# Sequence changes in a 70-residue minibinder against a DUF995 domain-containing protein

The target was a DUF995 domain-containing protein from Phyllobacteriaceae, and the site chosen on it poses a mixed chemical problem. Much of its surface is basic, with arginines and lysines spread over strands and loops, which invites acidic side chains. Set among these charges are greasy patches that need nonpolar or aromatic partners, and a loop where an aspartate sits beside basic residues, so a charge that suits one neighbor can repel the next. All structures and binding effects reported here were computed; none was measured.

Target sequence: MMKTNRTNRETWSHGRFQGWLRVSSVLAGIVLFSSHSGASEHVVVPENARVMTGVELYTLYRDKTWKWADGAGRMQDKGRVFKAVAGSGETASRAEGRWIVTDRGQLCFKAAWHTQTGTFPDKTCFSHKTYGGTVFQKREPSGDWYVFKNSEPTDSDEFSKLVREDLVSAQLEAIQNPPQNTIQ

Starting binder sequence: MTVEEVKELDADELRERLREVYESGELSIEDLFDLKLRYASSEKEFDEHEDEFFAKIDVFDEVIDEYEKQ

The predicted pose of the binder on its target:
């Protein structure tokens, strides 16, 4: 089997990335960026793009559920509560904490993640800039910029995964009070 | 009323002050909401004074609700 630099991801990237998977809170943040890293996601942000304000980010994120590939996070306005679920079934992890938006263009979560291997504190931040109605996002500290919301939004935008419905509270209840006959 | 004044008051003082500036006509409901959002953008207060920070945000919500219903 020929191993090249292009196909040798399993020796370096999988090991580091899979190590993070054992800490679900880190995976949840990484998965959001990784699942968004399609062909068009690595973008050059215009030099004159504006840092989004805390007010703009508040409007964007308040009382929204942000769906990701393997879970969801809820930014509840009352109390600035952050709630999240990652994974499903017996291995699901949950988080509770707080969220903030800043005039430096950041959305941050500070939460405790409860996993099968323990409870882990986490702070995850996303930076935002805007230009011509397009919103660019980056996971801090080392993520790449990608388009979060196009000026004419589409169903493929990451923005389309922000929904007003609370998709997290019911999932948290199911984890804590497992139904005996879920299928029935 | 400024964000710096909000930072200097405790939650009980803030409640009294917000009622005062609203009832005097100095600030509208929209102004109270804007002041809340500007205060709530402070990463320093979030990181260093977390419990008090959120208690004050709750006070803003309490006062705004009180006057929007009346």
């Amino acid at each position: 089997m020929m191993k090249t630099n292009r196909t040798n991801r399993e020796t370096w990237s999988h090991g580091r990335f899979q190590g993070w998977l054992r800490v679900s809170s880190v995976l949840a943040g990484i998965v959001l960026f990784s699942s968004h890293s399609g062909a068009s996601e690595h973008v050059v942000v215009p030099e004159n793009a504006r840092v989004m304000t805390g007010v703009e980010l508040y409007t964007l994120y308040r009382d929204k559920t942000w769906k990701w590939a393997d879970g969801a996070g809820r930014m509840q306005d009352k109390g600035r509560v952050f709630k999240a679920v990652a994974g499903s079934g017996e291995t699901a992890s949950r988080a509770e904490g707080r969220w903030i938006v800043t005039d430096r263009g950041q959305l941050c979560f500070k939460a405790a993640w409860h996993t099968q291997t323990g409870t882990f504190p986490d702070k995850t931040c996303f930076s935002h800039k805007t230009y011509g109605g397009t919103v660019f996002q980056k996971r801090e500290p080392s993520g790449d910029w990608y388009v979060f919301k196009n000026s004419e939004p589409t169903d493929s935008d990451e923005f389309s995964k922000l929904v007003r419905e609370d998709l997290v509270s019911a999932q948290l209840e199911a984890i804590q009070n497992p139904p005996q006959n879920t299928i029935q | 009323m400024t964000v710096e004044e909000v930072k200097e008051l405790d939650a009980d003082e803030l409640r009294e002050r917000l009622r005062e500036v609203y009832e005097s006509g100095e600030l509208s409901i929209e102004d109270l909401f804007d002041l809340k959002l500007r205060y709530a953008s402070s990463e320093k207060e979030f990181d260093e004074h977390e419990d008090e920070f959120f208690a004050k945000i709750d006070v803003f919500d309490e006062v705004i609700d009180e006057y929007e219903k009346q």

In the starting model, the binder's third helix placed Phe33 and Leu37 against the target's Tyr58, with Leu37 also reaching Val55. Lys36 paired with the target's Asp77 but lay close to its like-charged Arg80, and Ser41 rested on Thr102. On the fourth helix, Glu43 formed salt bridges with Arg104 and Lys123, Asp47 formed one with Lys123, and Phe46 covered Ile100 and Lys110. On the fifth, Glu50 paired with Lys110, Phe53 met Ile100, and Phe54 lay across Arg80 and Arg98.

1. The first variant carried F33M + I57Y. In the starting design, Phe33 on helix 3 lay against the target's Tyr58, while Ile57 on helix 5 only grazed Arg80. The F33M + I57Y variant was predicted to lose affinity, and the starting design remained the running best. Met33 made no steady contact, whereas Tyr57 gained a hydrogen bond to Arg80 and lay against it. The whole binder also shifted on the target, so the loss could not be assigned to either change.

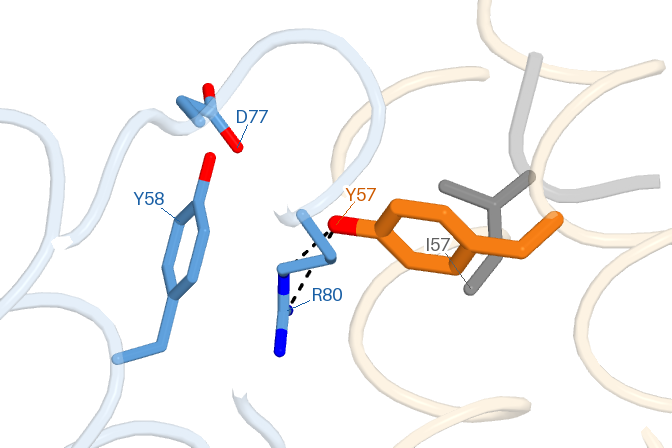
Close-up of I57Y, with the old side chain in gray, the new one in orange and the target's Tyr58, Asp77 and Arg80 in blue. In every panel, a dashed line is a polar contact in that particular model; the text counts only contacts that most of the models share.

2. S41T changed a small polar residue on helix 3 that rested on the target's Thr102. Swapping in S41T was expected to leave the binder a stronger binder of the target, and the change was carried forward. Thr41 moved its contact to Gly54. Elsewhere, the binder's Asp58 formed a salt bridge with Arg98, and Asp61 reached Lys78 and the backbone of Gly79, while Phe33 lost Tyr58 and Glu43 lost Lys123. Acids meeting basic residues probably helped, but variant 1 had gained similar contacts at Arg98 and Gly79 without benefit, so they were not a full explanation.

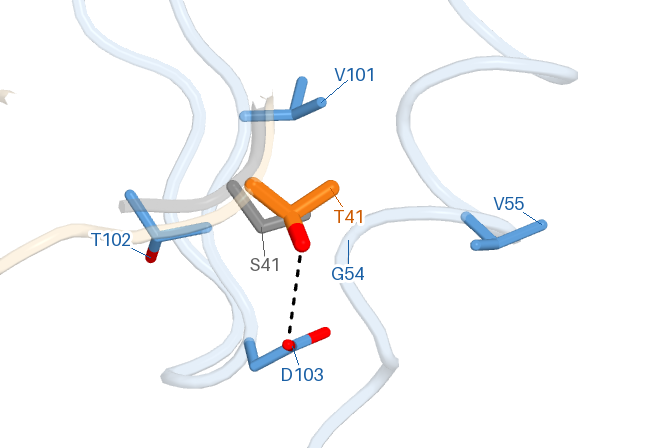
Close-up of S41T with the target's Gly54, Val55, Val101, Thr102 and Asp103.

3. A40I enlarged a small helix 3 residue that sat near the target's Arg80, Ile100 and Val101 without firm contact. The predicted call for A40I was a large reduction in binding, and the running best was kept. Ile40 did gain contact with Tyr58, Thr41 reached Val55 and Phe46 reached Arg98, but the salt bridge between the binder's Asp58 and Arg98 disappeared. The likely reason was size: the bulkier side chain may have disturbed a close fit.

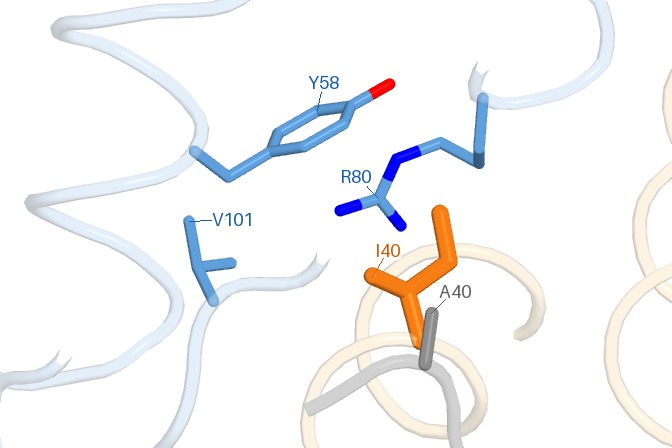
Close-up of A40I with the target's Tyr58, Arg80 and Val101.

4. R38H replaced a helix 3 arginine that had no steady contact with the target. R38H against the running best, on predicted binding: advantage to the variant, which became the new running best. His38 made no steady contact either, so the contacts did not explain the gain. One possibility is that histidine, usually carrying less positive charge than arginine, was better tolerated facing a basic surface.

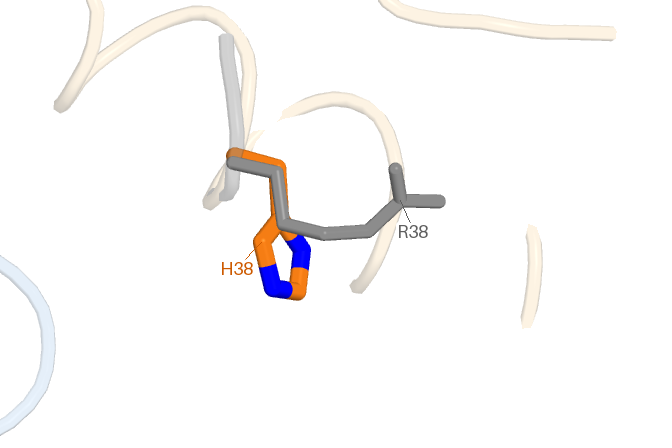
Close-up of R38H, where no target residue is close enough to be drawn.

5. This variant combined E45A + E50H + D65G. On helix 4, Glu45 sat loosely near the target's Ile100. On helix 5, Glu50 lay against Lys110 and formed a salt bridge with it, and Asp65 formed another with Lys78. The E45A + E50H + D65G variant was predicted to lose much of its affinity, and none of its changes was kept. His50 kept only a glancing contact with Lys110, and neither Ala45 nor Gly65 made a steady one. Losing acidic partners for the target's lysines was the likely reason, though the separate contributions were not resolved.

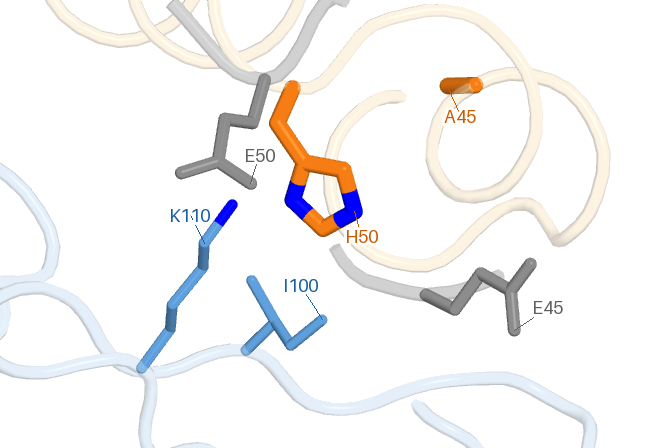
Close-up of E50H and E45A with the target's Ile100 and Lys110.

6. F53D put an acid in place of a helix 5 phenylalanine that, in the running best, made only light contact with the target's Ile100. Swapping in F53D was expected to leave a far weaker binder of the target, and Phe53 was retained. Asp53 made no steady contact, and Ile57 also lost its contact with Gly79. A charged side chain is a poor partner for a greasy isoleucine, which may account for part of the drop.

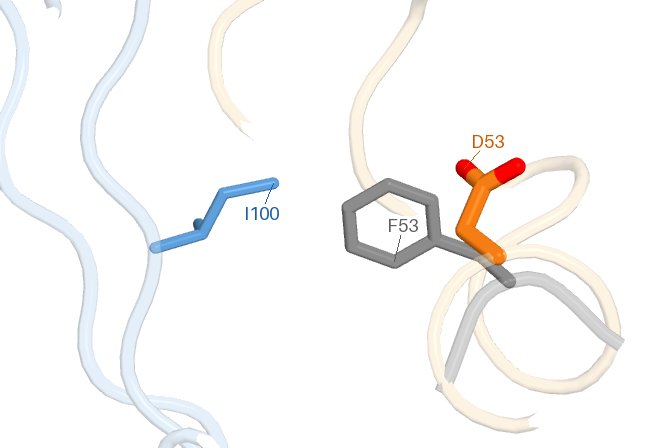
Close-up of F53D with the target's Ile100.

7. F46Y + D58E came next. Phe46 on helix 4 had spread over the target's Arg98, Trp99, Ile100, Cys108, Phe109, Lys110 and Lys123, and Asp58 on helix 5 formed a salt bridge with Arg98. The predicted call for F46Y + D58E was enhanced binding, and both changes were carried forward. Tyr46 kept only Ile100 from that broad contact, while Glu58 preserved the salt bridge. Lys36 gained a hydrogen bond to the backbone of Asp77, and Glu43 gained contact with Thr102 and a salt bridge with Arg104. That new charge pairing may have outweighed the lost surface, but neither change was tested alone.

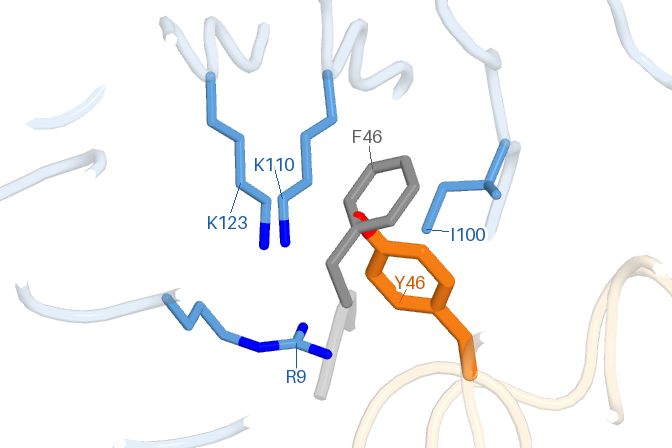
Close-up of F46Y, with the old binder laid onto the new pose, and the target's Arg9, Ile100, Lys110 and Lys123.

8. The next variant carried E43P + Y46F + F54W. Glu43 on helix 4 touched the target's Thr102 and paired with Arg104, Tyr46 covered Ile100, and Phe54 on helix 5 lay across Arg80, Arg98 and Ile100. E43P + Y46F + F54W against the running best, on predicted binding: a large advantage to the running best, which stood. Pro43 still touched Thr102 and Arg104 but could not form a salt bridge, Phe46 kept Ile100, and Trp54 lost it. The missing acid at position 43 may have contributed, although Asp47 picked up a salt bridge with Arg104, and the changes were not separated.

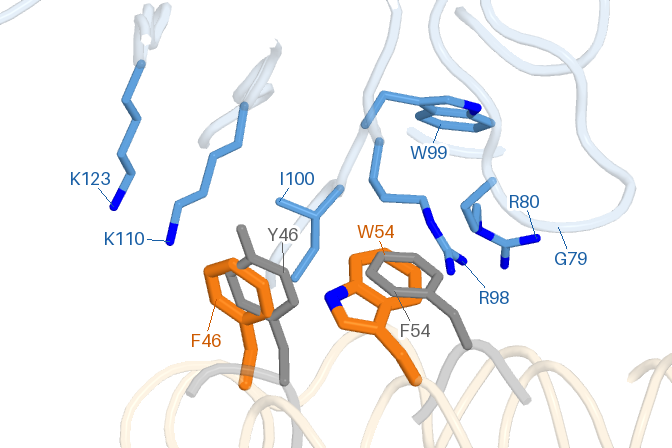
Close-up of F54W and Y46F with the target's Gly79, Arg80, Arg98, Trp99, Ile100, Lys110 and Lys123.

9. D61Q exchanged a helix 5 acid that lay against the target's Lys78 and hydrogen-bonded to the backbone of Gly79. The D61Q variant was predicted to lose a great deal of affinity, so Asp61 stayed. Gln61 merely brushed Asp77, and Glu58 lost its salt bridge with Arg98. Phe33 regained Tyr58 and Thr41 gained a hydrogen bond to Asp103, without rescuing the prediction. The neutral side chain's failure to hold the Lys78–Gly79 loop was the probable cause.

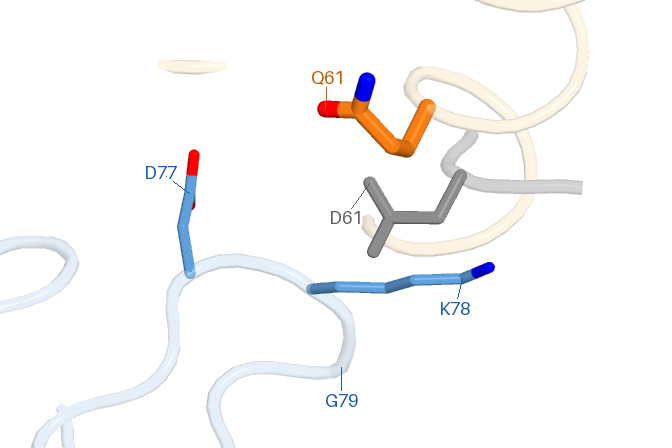
Close-up of D61Q with the target's Asp77, Lys78 and Gly79.

10. K36Y + D47E + E58D changed helices 3, 4 and 5 together. Lys36 bonded to the target's Asp77 through a salt bridge and a backbone hydrogen bond while lying near Arg80. Asp47 had no steady contact, and Glu58 paired with Arg98. Swapping in K36Y + D47E + E58D was expected to leave a much weaker binder of the target, and the running best was unchanged. Tyr36 formed a hydrogen bond to Arg80, Glu47 remained without contact, and Asp58 kept its salt bridge. Leu37 lost Val55 and Phe54 lost Arg80, but the contacts did not show which change was responsible.

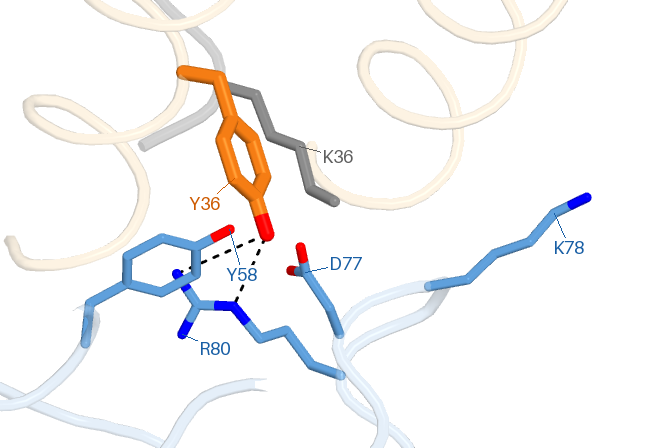
Close-up of K36Y with the target's Tyr58, Asp77, Lys78 and Arg80.

11. K36Y + E45A + D47E began from the same Lys36 contacts with the target's Asp77 and the same closeness to Arg80; Glu45 and Asp47 had no steady contacts. The predicted call for K36Y + E45A + D47E was a large reduction in binding, and nothing was carried forward. Tyr36 now lay against Tyr58 and hydrogen-bonded to Asp77 and Arg80, while Ala45 and Glu47 touched nothing steadily. Asp61 lost its contact with Lys78. Since Tyr36 looked well engaged, its own contacts did not explain the result.

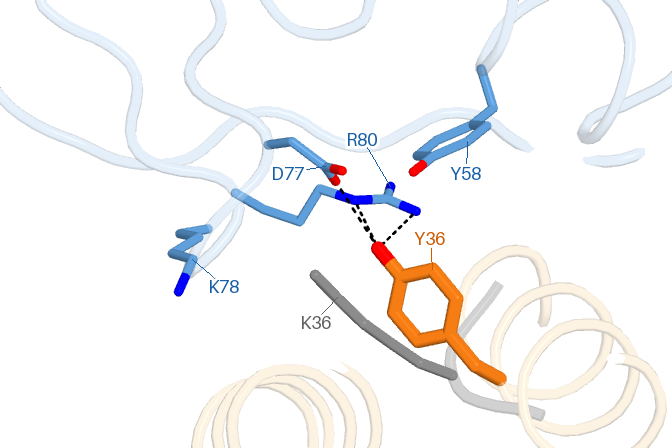
Close-up of K36Y, from the variant that also carried E45A, with the target's Tyr58, Asp77, Lys78 and Arg80.

12. K36E reversed the charge at position 36, where Lys36 was drawn to the target's Asp77 but crowded by Arg80. K36E against the running best, on predicted binding: a tie, and the running best was kept. Glu36 made no steady contact. Losing an attraction and a repulsion together may have roughly balanced out.

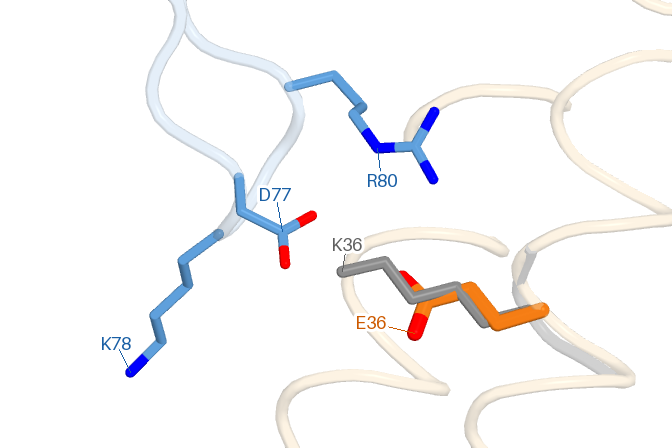
Close-up of K36E with the target's Asp77, Lys78 and Arg80.

13. D51E lengthened an acidic helix 5 side chain that had no steady contact with the target. The D51E variant was predicted to keep its affinity, and the running best again stood. Glu51 also made no steady contact, although Lys36 lost its hydrogen bond to the backbone of Asp77. Keeping the same charge at a position away from firm contact probably explains the small effect.

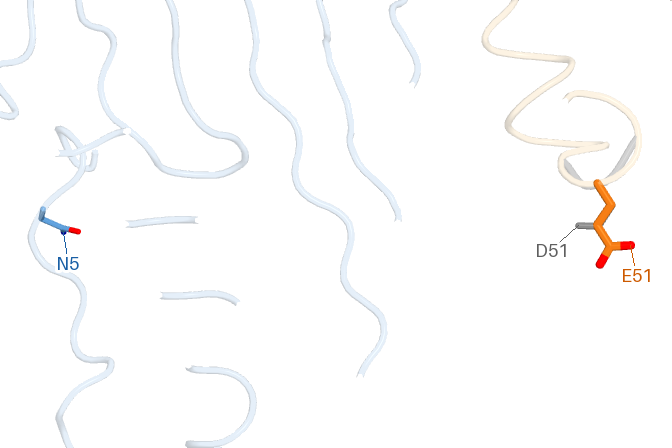
Close-up of D51E with the target's Asn5.

14. D51E + D61Q joined that change to the loss of Asp61, which lay against the target's Lys78 and hydrogen-bonded to the backbone of Gly79. Swapping in D51E + D61Q was expected to leave a far weaker binder of the target, and neither change was kept. Glu51 only skimmed Arg98 and Gln61 made no steady contact, though Glu58 gained a hydrogen bond to the backbone of Gly79. Because D51E alone had been neutral, the loss of Asp61's hold on the loop was the likelier cause.

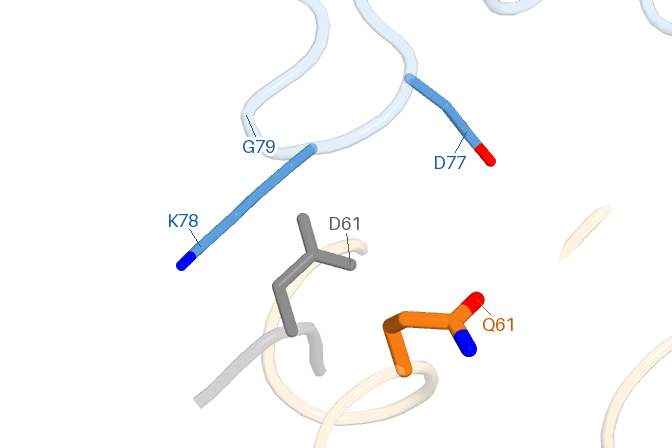
Close-up of D61Q, from the variant that also carried D51E, with the target's Asp77, Lys78 and Gly79.

15. K36E + T41S + D61Q altered Lys36, with its contacts to the target's Asp77 and its closeness to Arg80; Thr41, which rested on Gly54; and Asp61, which held Lys78 and the backbone of Gly79. The predicted call for K36E + T41S + D61Q was enhanced binding, and all three changes were carried forward. Glu36 formed a salt bridge with Arg80, despite lying near the like-charged Asp77. Ser41 returned to Thr102 and made a backbone-to-backbone hydrogen bond with Asp103. Gln61 lay against Lys78 and hydrogen-bonded to Asp77 and to the backbones of Asp77 and Gly79. Phe33 regained Tyr58, and His38 reached Val55. A neutral residue at 61 may have suited Asp77 once Glu36 was paired with Arg80, but T41S was not isolated.

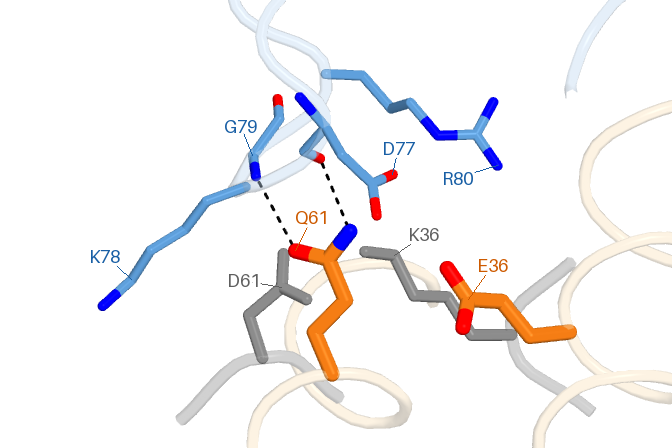
Close-up of D61Q and K36E with the target's Asp77, Lys78, Gly79 and Arg80.

The overall best design was this last variant, predicted to bind far better than the starting binder. It differed from the start by K36E + R38H + F46Y + D58E + D61Q, with position 41 back to its original serine.

Final binder sequence: MTVEEVKELDADELRERLREVYESGELSIEDLFDLELHYASSEKEYDEHEDEFFAKIEVFQEVIDEYEKQ

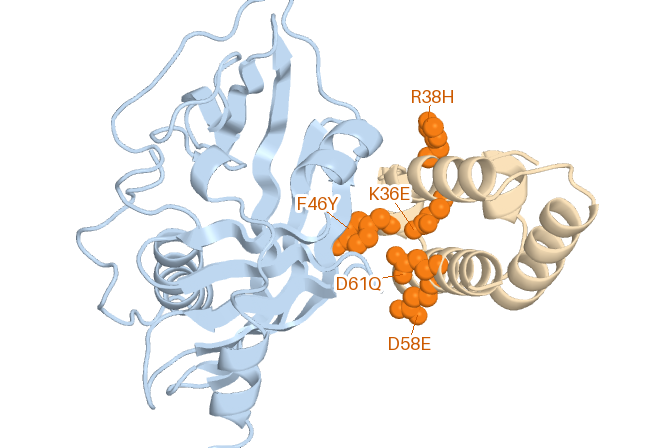
The whole final complex, with the target in pale blue, the binder in pale orange and the side chains that differ from the start as orange spheres.

**What this target wants from a binder**

The predictions favored acids facing the target's basic residues: Glu43 toward Arg104, Glu50 toward Lys110, and Asp or Glu at 58 toward Arg98. Replacing Glu43 or Glu50 coincided with large predicted losses, though always alongside other changes.

They also favored nonpolar or aromatic side chains on the greasy patches: Phe33 and Leu37 near Tyr58 and Val55, Phe or Tyr at 46 over Ile100, and Phe54 across Ile100 and its neighboring arginines. Phe53 deserved keeping, since an acid there was predicted to be costly by itself. Position 40 favored a small residue, and 41 accepted Ser or Thr. At 38, His was preferred to Arg, for reasons the contacts left open.

The loop from Asp77 to Arg80 needed its partners chosen together. Gln61 was predicted to be harmful alone but appeared in the best design beside Glu36 and Ser41, while Glu36 alone was neutral. Tyr36 accompanied large losses in both variants that carried it, but never by itself. The predictions therefore advise against adding bulk at 40, placing a charge at 53, or changing 61 without regard to 36 and 41.